Shaping a minibinder against a Campylobacter DUF4926 protein

Our target is a DUF4926 domain-containing protein from Campylobacter. The site we will look at is a set of beta strands and adjoining loops, carrying a mixture of hydrophobic, polar and charged side chains.

Here is the target sequence, which may be one domain of the protein: MKLQNAVKLLKEFGEVKVHECGASVEIGAKTYGALTNCDEDAVLYLFEETKDERGEIYFSLIGSLKQMRERLQDLQMAA

And here is our starting minibinder, 77 residues long: QSSEESVKLLVIHIKFILEYNKFLKKQGLETVDIEKALANPFSASEVKAVKGMSAEELMKMSDKELKDHVEKVIKNQ

Every structure and binding effect here is a prediction, and none is an experimental finding. Each round makes one or more replacements in the parent sequence, meaning the best design so far. At the outset, the binder cannot be placed on the target with any confidence.

Round 1. What E19→F, in the binder's first helix, does to predicted binding is essentially nothing. The binder does now take a definite position, with the phenylalanine against target L35, T36, N37, L44 and Y45. But a plausible set of contacts need not mean an improvement, and we keep the starting sequence.

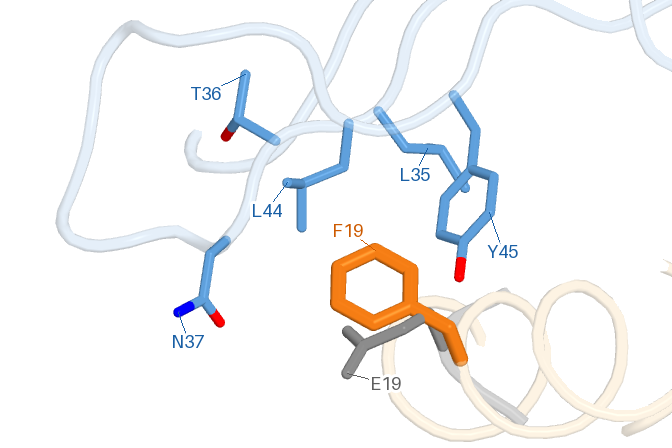
E19→F, with the old side chain in gray, the new one in orange, and target L35, T36, N37, L44 and Y45 in blue. Here and below, any dashes link polar atoms that lie close in one sampled model; a bond that most other predictions lack is treated as absent in the text.

Round 2. For Y20→E, also in the first helix, the verdict is lower predicted affinity. An aromatic ring gives way to a negative charge, but neither version docks reliably, so contacts cannot tell us why it loses.

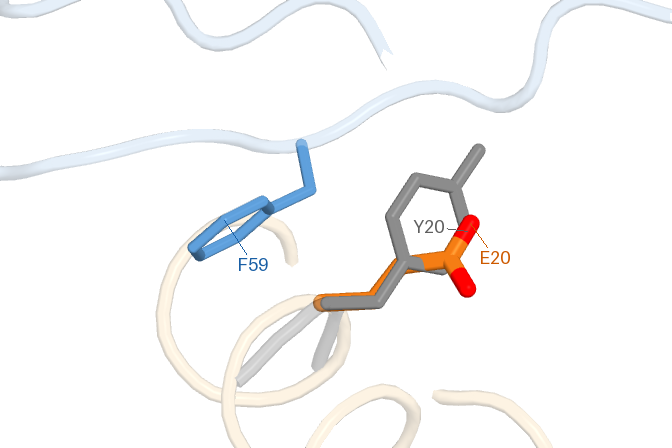
Y20→E near target F59, with the old binder laid onto the new pose.

Round 3. Were the first helix to take on K15→F/F16→M, the expected result would be a loss of binding. The pair removes a positive charge and shifts an aromatic ring one position along. The placement remains uncertain, and we cannot blame either replacement alone.

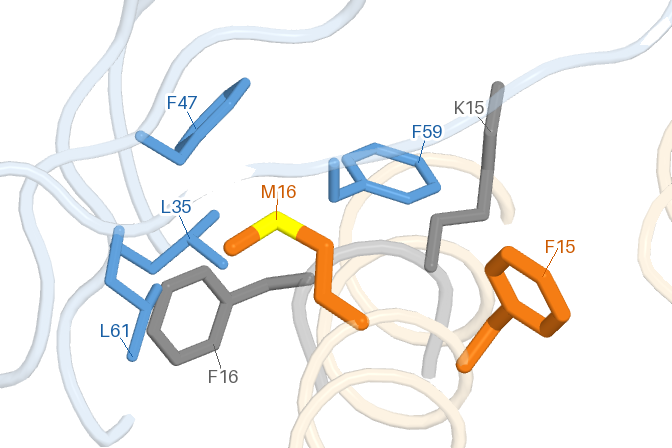
K15→F/F16→M near target L35, F47, F59 and L61, with the old binder laid onto the new pose.

Round 4. F16→M/F23→V makes modelled binding weaker. The first helix gives up two aromatic rings, so lost hydrophobic surface is a possible reason, though we have no trustworthy complex to check. The starting sequence is still our parent.

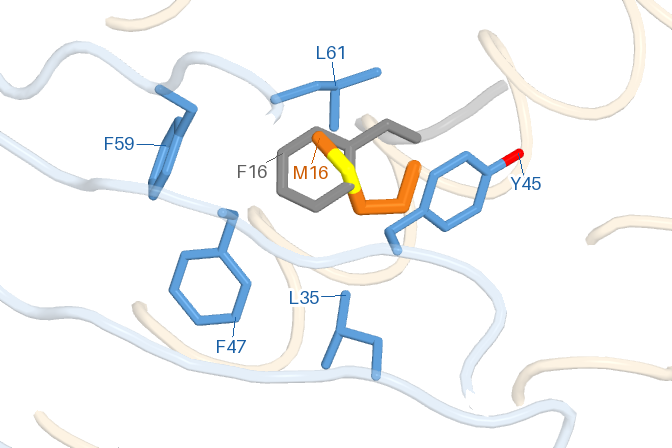
F16→M beside target L35, Y45, F47, F59 and L61.

Round 5. If we make I12→A/E19→I, the binder is predicted to hold the target more strongly. It now docks in a defined way, with binder I19 against target L35 and binder A12 just grazing target Y45 and L61. Isoleucine plausibly suits a leucine neighbor better than glutamate does, and alanine may relieve crowding, but we cannot divide the credit. Both go into the parent sequence.

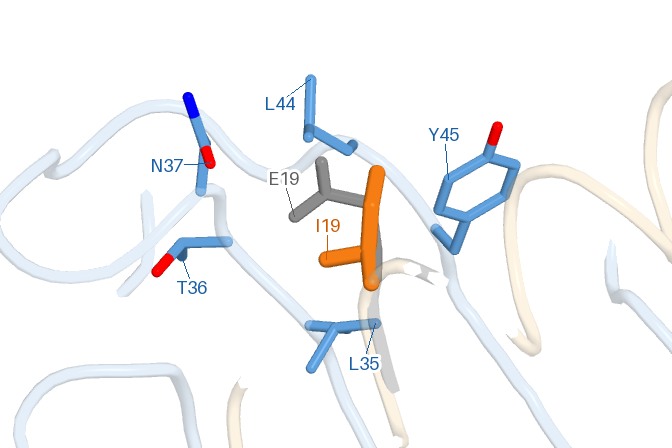
E19→I beside target L35, T36, N37, L44 and Y45.

Round 6. With A37→L, in the second helix, computed binding is diminished. Leucine touches target F59, as alanine does. Elsewhere, however, binder I17 loses target F59, and binder Y20 loses target L35 and F47. The branched side chain may be disturbing how the first helix sits, and we keep alanine.

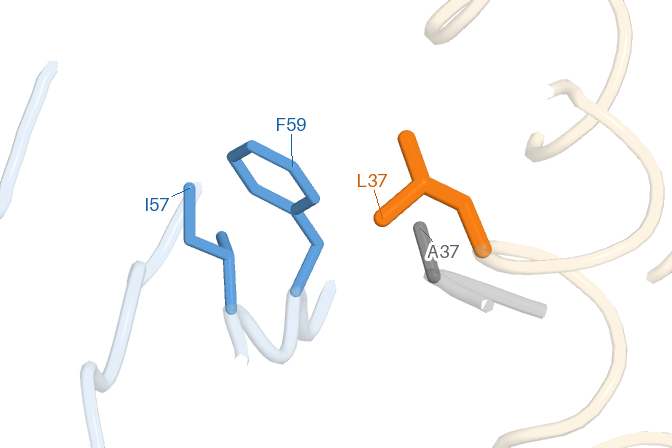
A37→L beside target I57 and F59.

Round 7. What H13→W/Y20→N does to predicted binding is reduce it sharply. In the parent sequence, H13 rests on target L61, while Y20 lies against target L35, F47 and F59 and hydrogen bonds to target E49. The variant has no reliable placement. Tryptophan may be too bulky, asparagine too short and polar, or both.

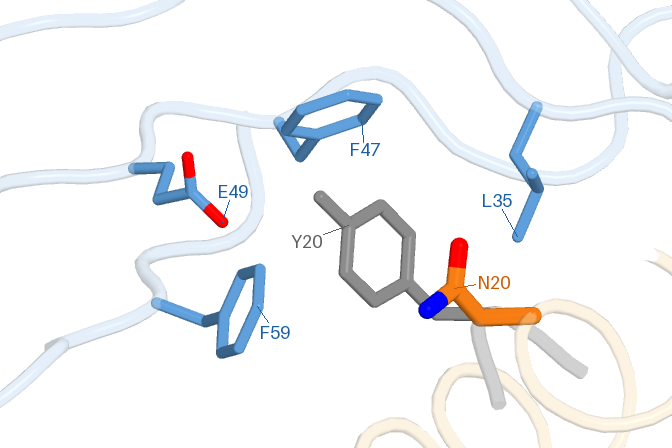
Y20→N beside target L35, F47, E49 and F59.

Round 8. For K15→I/K26→H, the verdict is much lower predicted affinity. Binder K15 only brushes target Y45, whereas binder K26 forms salt bridges with the target's loop residues E20 and D39. With both lysines gone, the docking becomes uncertain. We might suspect the lost salt bridges, but this pair does not isolate them.

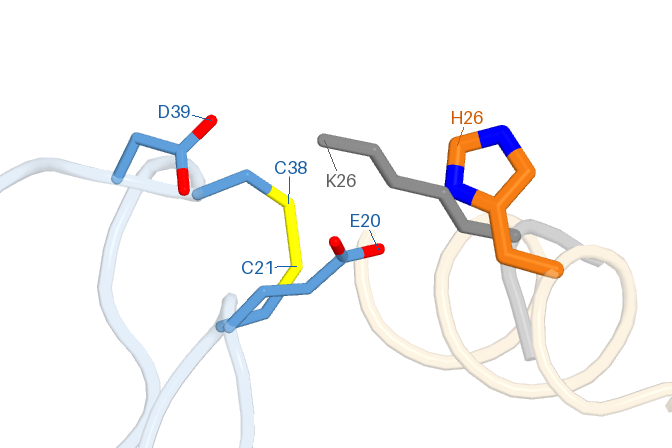
K26→H beside target E20, C21, C38 and D39.

Round 9. Were the binder to take on Y20→I alone, we would expect a large loss of binding. The complex is no longer well defined. Isoleucine is hydrophobic, but it has no ring to lay against target F47 and F59, and no hydroxyl for target E49. Greasiness alone, it seems, is not enough here.

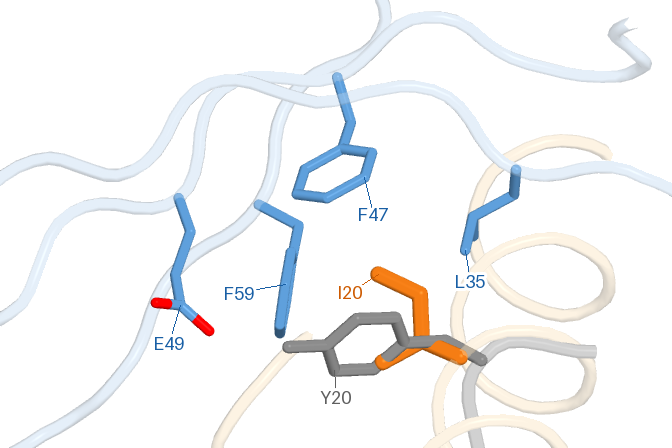
Y20→I beside target L35, F47, E49 and F59.

Round 10. K26→D makes predicted binding weaker. The salt bridges to target E20 and D39 give way to a negative charge close to that same E20, so repulsion is a likely contributor. Binder I19 picks up target Y45, but binder I17 and V32 both lose target F59. The lysine stays.

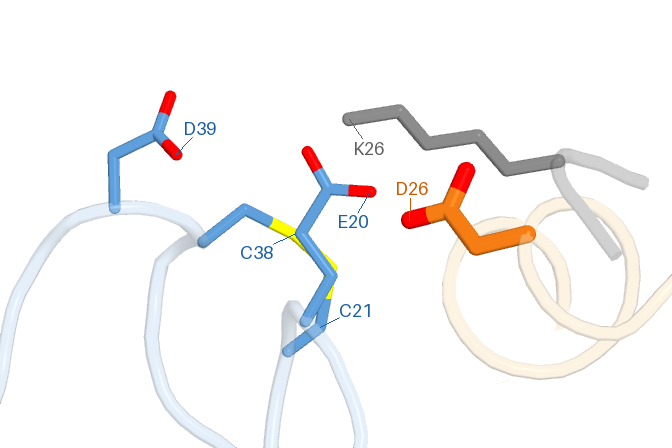
K26→D beside target E20, C21, C38 and D39.

Round 11. If we make A12→Y, the binder is expected to bind less strongly. Tyrosine presses against target Y45 and L61, which alanine hardly reaches. Binder I19, F23 and K26 also gain target Y45, G22 and C21, respectively, while binder I17 loses target F59. So added contacts can accompany a poorer design. Perhaps the large ring shifts the helix; we stay with alanine.

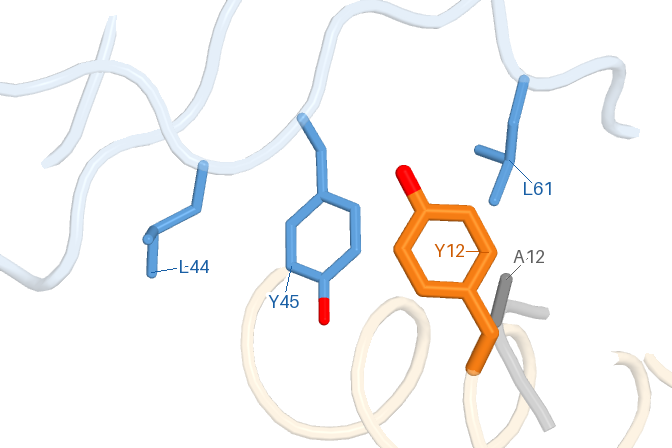
A12→Y beside target L44, Y45 and L61.

Round 12. With N40→R, in a binder loop, computed binding is enhanced. Arginine keeps asparagine's contact with target Y58 and adds a salt bridge to target D52, while binder V32 gains target I57. A long, positive side chain suits a ring with an acid nearby, although that does not establish the cause of the gain. R40 joins the parent sequence.

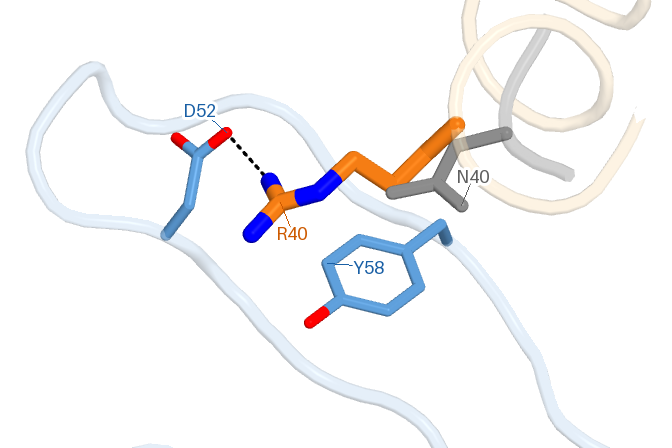
N40→R beside target D52 and Y58.

Round 13. What F23→M does to predicted binding is improve it. Methionine keeps the ring's contacts with target H19 and C21 and also reaches target L35. Nearby, binder K22 gains a hydrogen bond to target N37, and binder K22 and K26 both settle against target C38. In exchange, binder Y20 loses target L35 and binder V32 loses target I57. The flexible side chain may let this end of the helix fit the target loop more closely. We carry M23 forward.

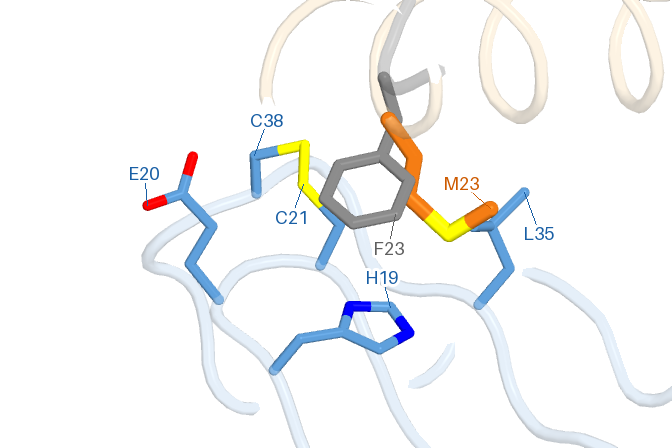
F23→M beside target H19, E20, C21, L35 and C38.

Round 14. For A37→Q, the verdict is that predicted affinity is about the same. Glutamine still touches target F59 and adds a hydrogen bond to the backbone of target I57. Binder K15 gains target Y45, and binder K36 and R40 form salt bridges with target E56. Against that, binder H13 and Q27 lose their hydrogen bonds to the target's F59 backbone and H19, respectively, and binder I17 loses target F59. The changes may simply cancel, and the parent sequence stands.

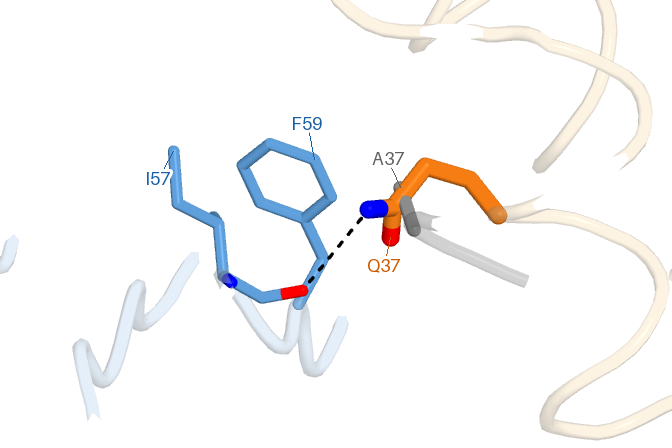
A37→Q beside target I57 and F59.

Round 15. Were the binder to take on F16→N/K26→Y, the modelled result would be a severe loss of binding. In the parent sequence, F16 nestles among target L35, Y45, F47, F59 and L61, and K26 pairs with target E20 and D39. The variant cannot be docked with confidence. Asparagine seems a poor match for that hydrophobic patch, and tyrosine offers the acids no charge, so either could be responsible.

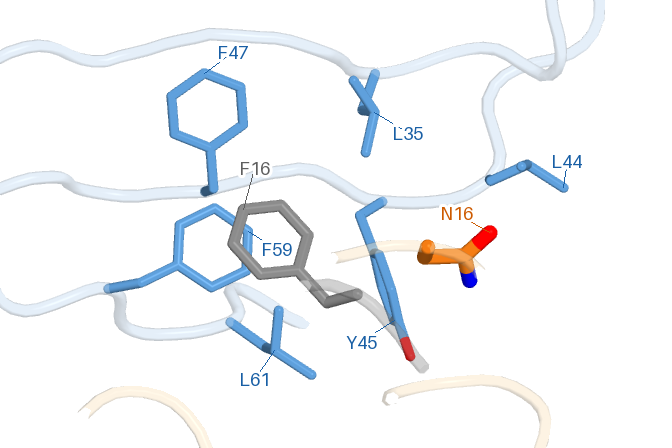
F16→N beside target L35, L44, Y45, F47, F59 and L61.

Round 16. H13→I makes computed binding weaker. Isoleucine preserves the contact with target L61, but its side chain cannot make histidine's hydrogen bond to the backbone of target F59. That suggests the polar contact is useful, and we keep histidine.

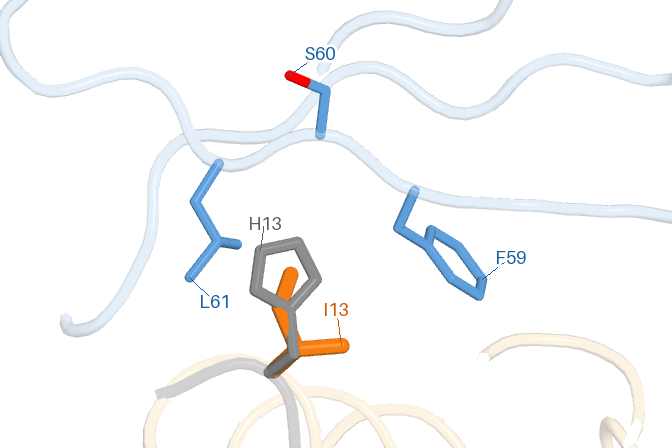
H13→I beside target F59, S60 and L61.

Round 17. If we make R40→T, the binder is predicted to bind about as strongly. Threonine still leans on target Y58, but the salt bridge to target D52 is gone. That bridge therefore looks dispensable, and the contacts do not fully explain arginine's earlier advantage over asparagine. The parent sequence keeps R40.

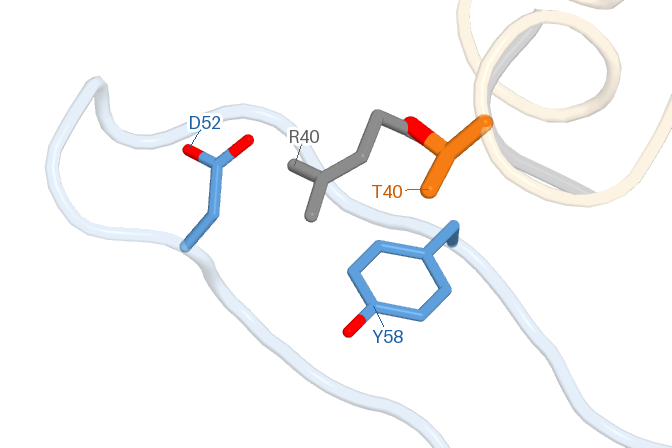
R40→T beside target D52 and Y58.

Our best design, then, is the one from round 13, carrying I12→A/E19→I/F23→M/N40→R. It has a confidently modelled interface and is predicted to bind far better than the start.

Here is its sequence: QSSEESVKLLVAHIKFILIYNKMLKKQGLETVDIEKALARPFSASEVKAVKGMSAEELMKMSDKELKDHVEKVIKNQ

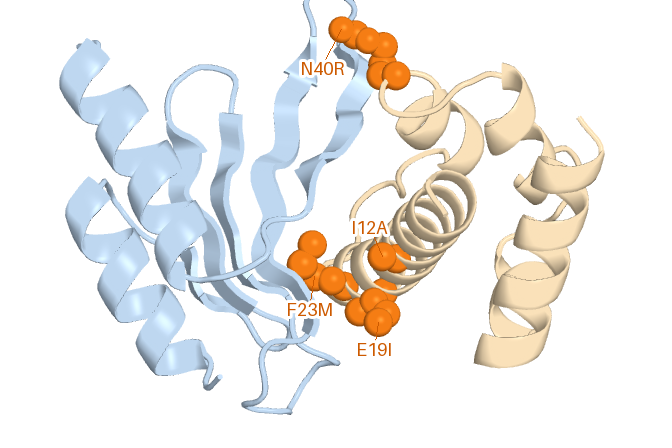
The whole final complex, with the target in pale blue, the binder in pale orange, and side chains that differ from the start as orange spheres.

So what does this target want from a binder? The predictions favor a helix that lays aromatic rings on its hydrophobic strands. Binder F16 sits among target L35, Y45, F47, F59 and L61, and binder Y20 combines ring contacts with a hydrogen bond to target E49. Every variant that replaces either fares worse, though F16 is never changed alone. Binder I17, V32 and A37 complete the packing around target F59.

Around that core, the predictions favor a small residue at binder position 12 together with isoleucine at 19, and a flexible methionine at 23. They also favor a hydrogen-bonding histidine at 13 and a positive charge at 26, facing target E20 and D39. Binder K22 and Q27 add hydrogen bonds, though neither is tested directly. Position 40, against target Y58, does about equally well with arginine or threonine, as does 37 with alanine or glutamine.

What the predictions discourage is removing the central rings, putting an acid at 26, or adding bulk in the form of tyrosine at 12 or leucine at 37. And whenever a replacement gains a contact, look at what the rest of the interface gives up.